Side-chain recognition of a PIN domain protein by an antibody Fv

The target was a PIN domain-containing protein from Candidatus Lokiarchaeota archaeon: MIILDISSAIHILNGNESLKNVIDKFGADKFGITSPTIFELYHGIYKLRYLKRKIPELNFENLLEDLEDFIKQLHVFSLNERAANLGAKIHMELKGKRQEIDVFDCLIAAIIITNGFKQIITRNQKHFEKIKELVLYTF

The starting Fv, its heavy (HC) and light (LC) chains each numbered sequentially, was: VH: QVQLQQSGDDLVKPGASVKLSCKASGYTLTKYWIDWIKQRPGQGLEWIGRISNDGSKIYYNEIFKGKATLTVDISSSTAYIQLSSLSSEDSAVYFCARLGSGMGGFLYWGQGTSVTVSS VL: DIQMTQSPASLSASVGETVTITCRTSGDDEGELAWYQQKQGKSPQLLVYNEDNLADGVPSRFSGSGSVTQYTLKISSLQPEDFGNYYCQHTYFQLFTFGGGTKVEIK

All structures and binding outcomes described here were predicted by computation, not measured.

The first variant, HC p.Lys57Leu/LC p.Glu30Asn, was predicted to be tolerated, with little net change. In CDR-H2, HC Lys57 had formed salt bridges with Glu65 and Asp66 on a target helix. Leucine, being uncharged, kept only the packing against target Asn62, and HC Tyr59 also lost its hydrogen bond to Asp66. In CDR-L1, LC Asn30 packed against target Ile10, which the glutamate had only grazed, and hydrogen-bonded through its backbone to target Asn14. The starting Fv remained the working design.

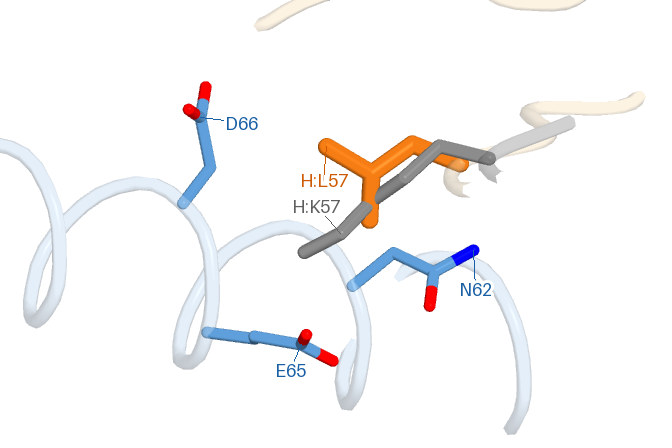
HC p.Lys57Leu beside target Asn62, Glu65 and Asp66, with the old side chain gray, the new one orange and target residues blue. The close-ups each come from a single predicted structure, whose polar contacts are dashed; the description keeps to bonds found in a majority of the models.

With LC p.Glu30Asn alone, the modelled interaction became stronger. The asparagine again lay against target Ile10, a hydrophobic neighbour that probably suited a short, neutral amide better than a carboxylate. This suggested that the leucine at HC 57 had cancelled a gain in the first variant. LC Asn30 entered the working design.

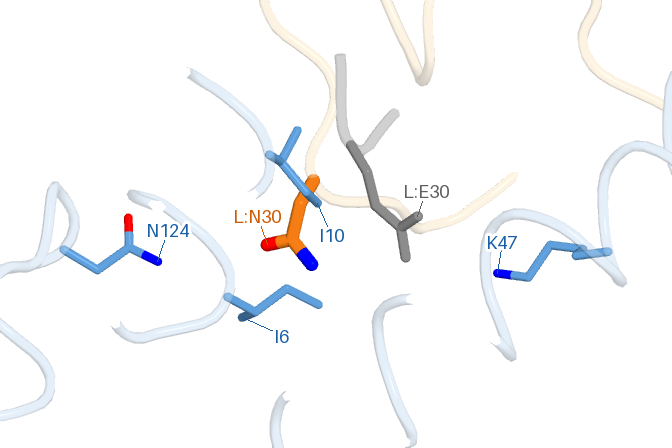
LC p.Glu30Asn with target Ile6, Ile10, Lys47 and Asn124.

HC p.Tyr59Leu was predicted to be damaging and was discarded. The CDR-H2 tyrosine had spread across target Asn59, Asn62 and Leu63 and hydrogen-bonded to Asp66. Leucine reached only Leu63, and nearby HC Lys57 lost its salt bridge to Glu65. This partly polar helix face seemed to need both the breadth of the ring and its polar tip.

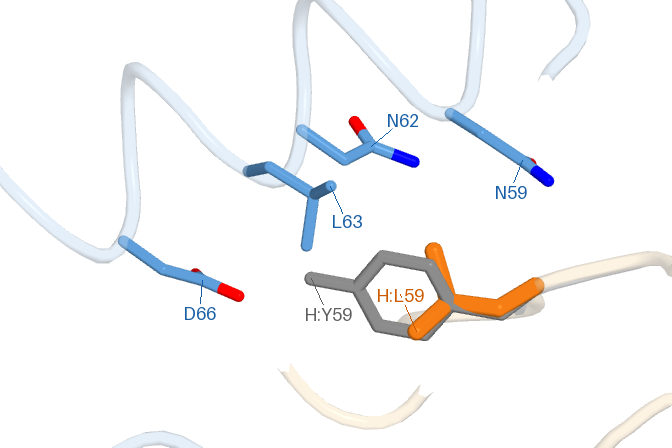
HC p.Tyr59Leu with target Asn59, Asn62, Leu63 and Asp66.

LC p.Glu32Tyr, in CDR-L1, strengthened the modelled interaction and was carried forward. The glutamate had hydrogen-bonded to target His11, Asn14 and Asn16. Tyrosine gave up the two asparagines but packed against both His11 and Arg123, hydrogen-bonding to them and to the backbone of Ser7. The backbone of LC Gly31 also gained a bond to Arg123. Histidine and arginine both have flat groups that pack well against aromatic rings, which may explain the gain.

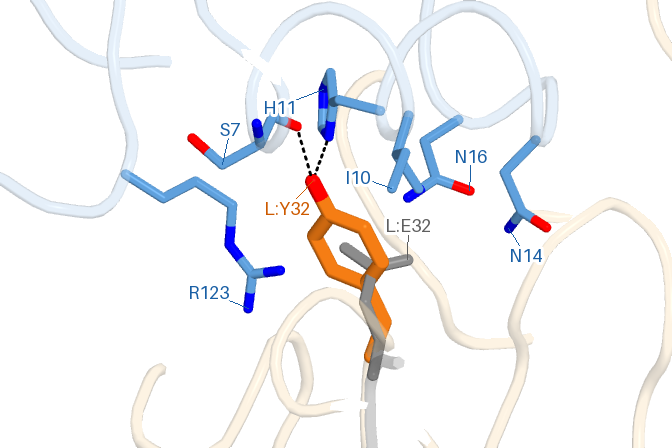
LC p.Glu32Tyr among target Ser7, Ile10, His11, Asn14, Asn16 and Arg123.

The pair HC p.Lys57Arg/LC p.Thr91Ser was predicted to be advantageous. Arginine kept the salt bridges to target Glu65 and Asp66 and added one to Asp69, its long, forked side chain spanning the acidic patch. In CDR-L3, serine preserved the threonine's hydrogen bond to target Asn14. The contacts changed more at the arginine, but neither substitution was tested alone. Both joined the working design.

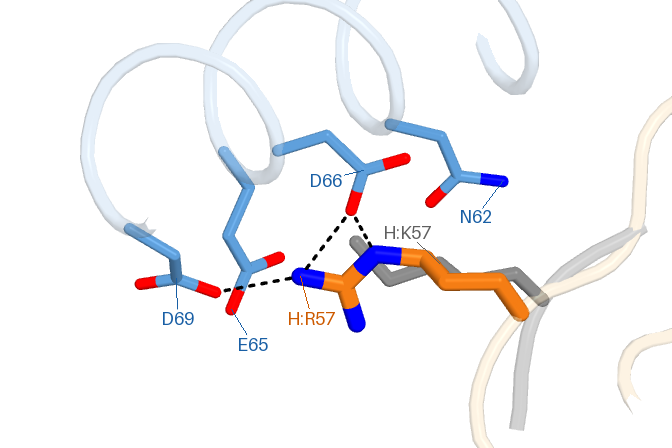
HC p.Lys57Arg facing target Asn62, Glu65, Asp66 and Asp69.

HC p.Ser101Lys/LC p.Asp28Ser left the modelled interaction essentially unchanged and was not adopted. In CDR-H3, lysine packed against target Glu17, which serine had scarcely reached, but formed no salt bridge. Removing the CDR-L1 aspartate abolished salt bridges to target Lys47 and Lys52, and HC Arg57 lost its link to Asp69. Either the changes offset each other or these ion pairs contributed little.

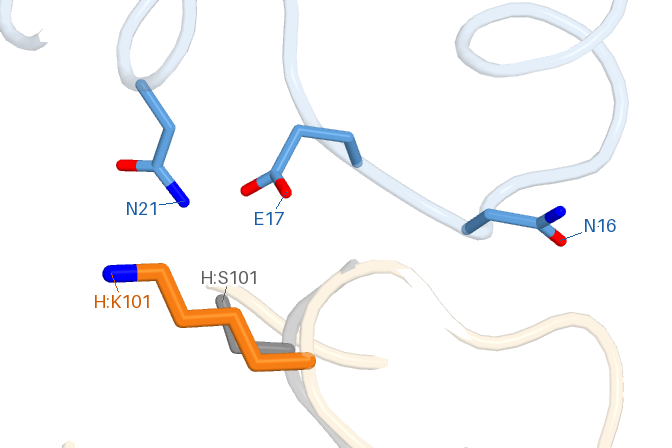
HC p.Ser101Lys near target Asn16, Glu17 and Asn21.

Under HC p.Arg50His/p.Tyr59Asn, the modelled interaction grew weaker. HC Arg50, in CDR-H2, had hydrogen-bonded to the backbone of target Asn14, whereas the shorter histidine made no lasting contact. Asparagine at HC 59 still met target Asn59 and Asn62 but lost Leu63 and Asp66. Both replacements appeared to lack reach, although their effects could not be separated, and neither was kept.

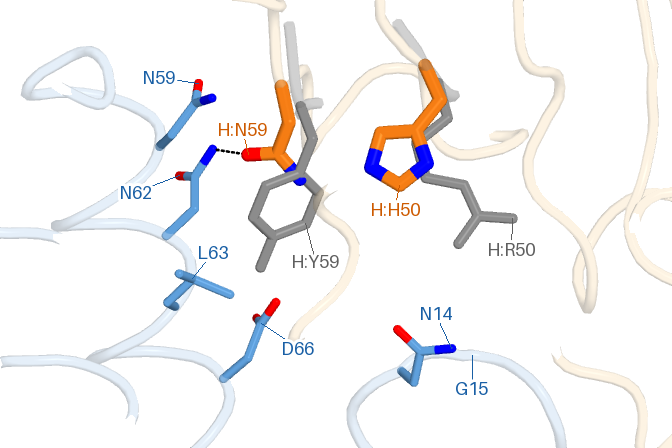
HC p.Arg50His/p.Tyr59Asn with target Asn14, Gly15, Asn59, Asn62, Leu63 and Asp66.

HC p.Trp33Phe/p.Leu99Pro/LC p.Phe93Leu was predicted to be advantageous and became the working design. HC 33, in CDR-H1, only brushed target Gly15 before and after, and proline at HC 99, in CDR-H3, lost the leucine's faint contacts. LC 93, in CDR-L3, occupied a hydrophobic pocket between target helices. There leucine retained Ile10, Gly44, Ile45, Leu48 and a backbone hydrogen bond to Asn14, while losing Leu13, Leu41 and Leu63. The contacts did not explain the gain, and no single substitution could be credited.

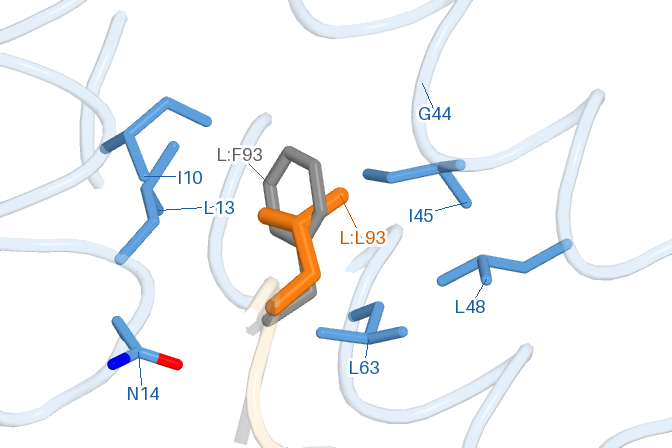
LC p.Phe93Leu among target Ile10, Leu13, Asn14, Gly44, Ile45, Leu48 and Leu63.

LC p.Asn30Glu/p.Ser91Gly/p.Leu93Phe was predicted to be severely damaging and was set aside. Glutamate lost the asparagine's packing on target Ile6, Ser7 and Ile10, and glycine had no hydroxyl to offer Asn14. LC Tyr32 also lost its hydrogen bond to His11 and its packing on Arg123. Phenylalanine touched more of the pocket than leucine had, though not Ile10, so broader contact there did not rescue the combination.

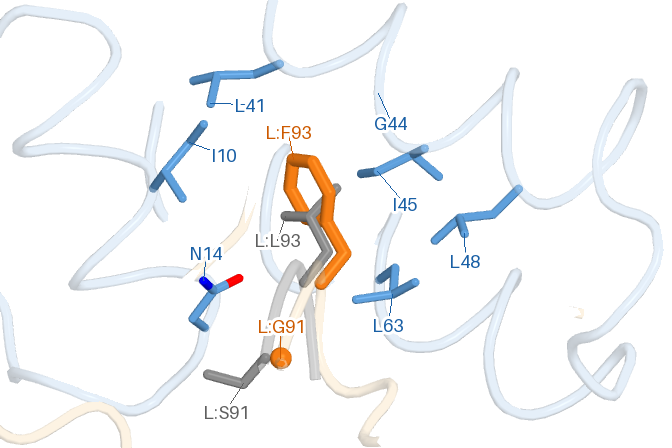
LC p.Ser91Gly/p.Leu93Phe with target Ile10, Asn14, Leu41, Gly44, Ile45, Leu48 and Leu63.

With HC p.Arg50Phe/p.Arg57Val/p.Ser101Asp, the modelled interaction became far weaker. The variant could not be placed reliably on the target, so its contacts were unknown. It removed the arginines that had engaged the target's Asn14 backbone and acidic patch, and added a carboxylate at a position formerly near target Glu17. Lost polar bonds and charge repulsion were plausible but unproven causes. The working design stood.

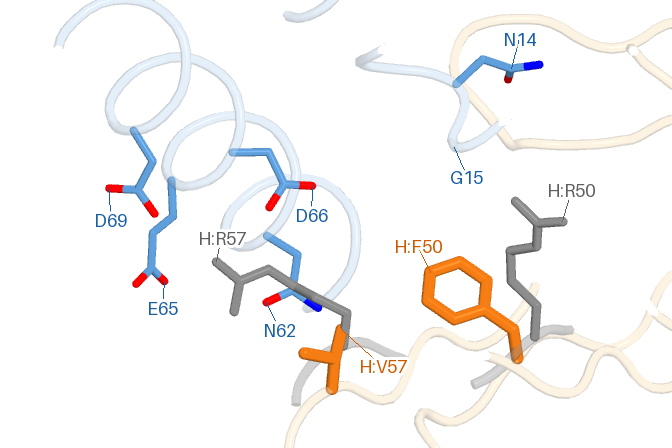
HC p.Arg50Phe/p.Arg57Val, overlaid on the earlier design's pose, with target Asn14, Gly15, Asn62, Glu65, Asp66 and Asp69.

LC p.Leu93Asn weakened the modelled interaction and was dropped. The backbone bond to target Asn14 survived, but the side chain packed on Leu48 and Leu63 and no longer on Ile10, Gly44 or Ile45. An amide resembles leucine in outline, yet it probably shed water here without finding polar partners in return.

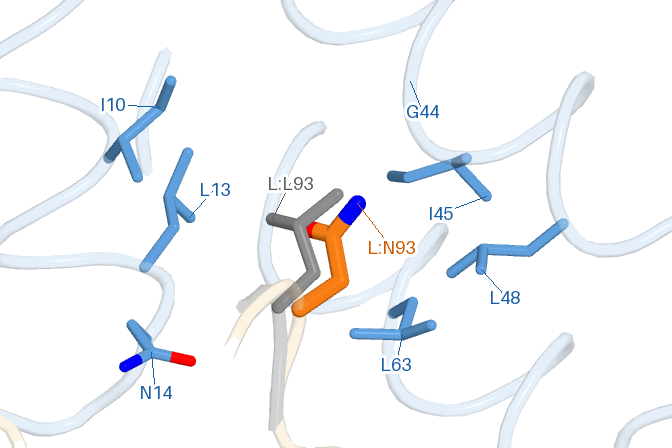
LC p.Leu93Asn among target Ile10, Leu13, Asn14, Gly44, Ile45, Leu48 and Leu63.

LC p.Leu93Ile was predicted to be damaging as well, so leucine stayed. Isoleucine kept target Gly44, Ile45 and the backbone bond to Asn14, and gained Leu63, but lost Ile10 and Leu48. Since the two side chains are equal in size and similarly hydrophobic, branching nearer the backbone probably made the poorer fit.

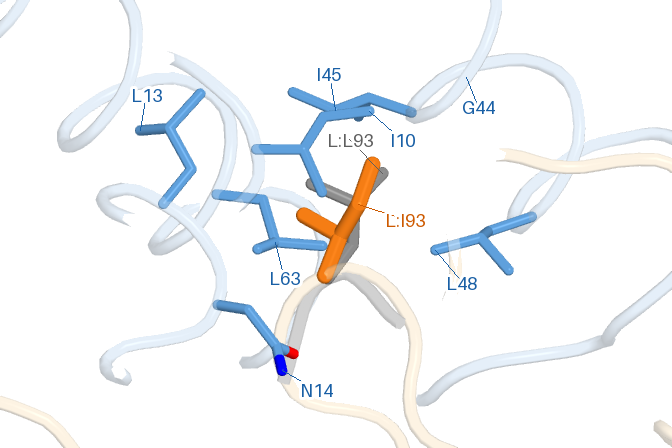
LC p.Leu93Ile among target Ile10, Leu13, Asn14, Gly44, Ile45, Leu48 and Leu63.

For LC p.Tyr32Phe, the prediction was neutral. Phenylalanine lost the hydrogen bond to target His11 but still packed on His11 and Arg123, and also touched Ile10 and Asn14. The earlier gain at this position therefore seemed to owe more to the ring than to the hydroxyl. The working design kept tyrosine.

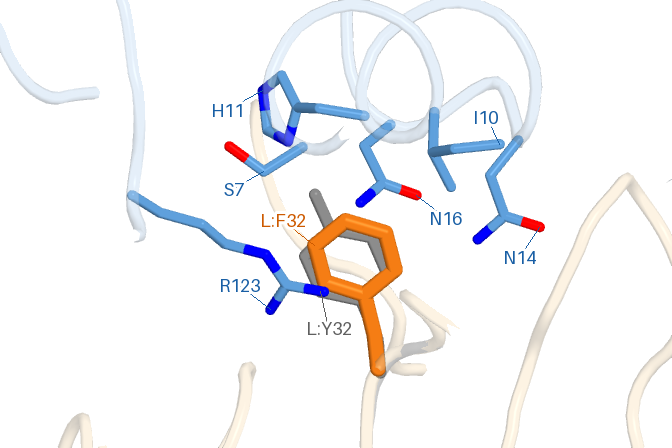
LC p.Tyr32Phe among target Ser7, Ile10, His11, Asn14, Asn16 and Arg123.

HC p.Arg57Gln was predicted to be tolerated, without displacing arginine from the working design. The salt bridges to target Glu65, Asp66 and Asp69 gave way to a hydrogen bond with Asp66, and the arginine's packing disappeared. Ion pairs must compete with water and may have yielded little net benefit here. A neutral donor apparently sufficed, something the leucine tried earlier could not supply.

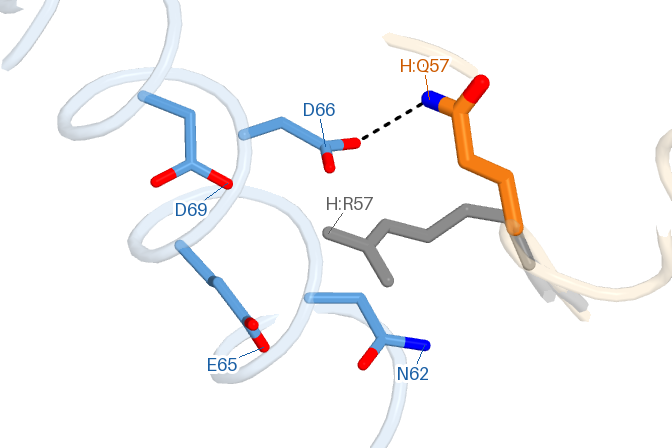
HC p.Arg57Gln facing target Asn62, Glu65, Asp66 and Asp69.

The CDR-L3 variant LC p.Tyr92Val/p.Leu93Ile/p.Gln94Glu made the modelled interaction much weaker and was rejected. Valine lost the tyrosine's packing on target Ile10, and isoleucine packed only on Leu63. LC Gln94 had hydrogen-bonded to target Asn14 and the backbone of Leu13, whereas glutamate lost both bonds and brought a negative charge close to Asp66. LC Ser91 also let go of Asn14. The loss exceeded that from isoleucine alone, implicating one or both flanking substitutions.

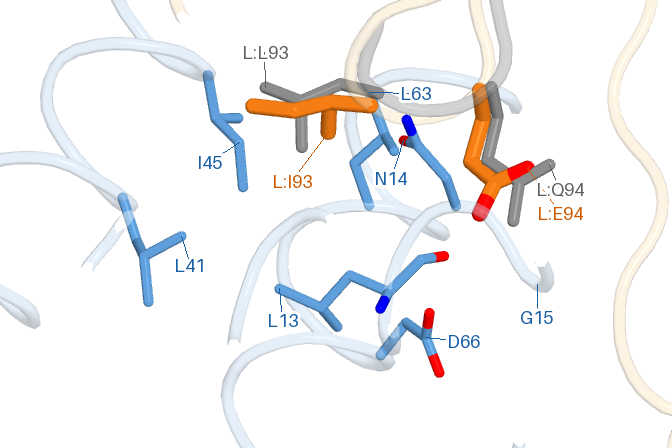
LC p.Leu93Ile/p.Gln94Glu with target Leu13, Asn14, Gly15, Leu41, Ile45, Leu63 and Asp66.

The best design overall carried HC p.Trp33Phe/p.Lys57Arg/p.Leu99Pro and LC p.Glu30Asn/p.Glu32Tyr/p.Thr91Ser/p.Phe93Leu. It was predicted to be far better than the starting Fv, with a confidently modelled interface.

Its sequence was: VH: QVQLQQSGDDLVKPGASVKLSCKASGYTLTKYFIDWIKQRPGQGLEWIGRISNDGSRIYYNEIFKGKATLTVDISSSTAYIQLSSLSSEDSAVYFCARPGSGMGGFLYWGQGTSVTVSS VL: DIQMTQSPASLSASVGETVTITCRTSGDDNGYLAWYQQKQGKSPQLLVYNEDNLADGVPSRFSGSGSVTQYTLKISSLQPEDFGNYYCQHSYLQLFTFGGGTKVEIK

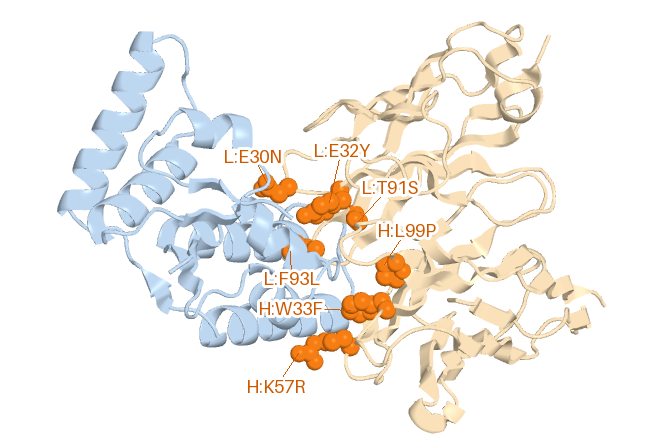
The final complex, with the target pale blue, the Fv pale orange and side chains that differ from the start as orange spheres.

Overall, the predictions favored leucine at LC 93 for the target pocket formed by Ile10, Gly44, Ile45 and Leu48, a small neutral residue at LC 30 against Ile10, and an aromatic ring at LC 32 against His11 and Arg123. On the target's acidic helix they favored tyrosine at HC 59 and a long hydrogen-bond donor at HC 57, not necessarily charged. The best design also held target Asn14 through HC Arg50, LC Ser91 and LC Gln94, although these were altered only in combinations. The predictions disfavored asparagine or isoleucine at LC 93, smaller residues at HC 59 and glutamate at LC 30. Less certainly, they argued against losing the bonds to Asn14 or placing acidic side chains near target Asp66 or Glu17.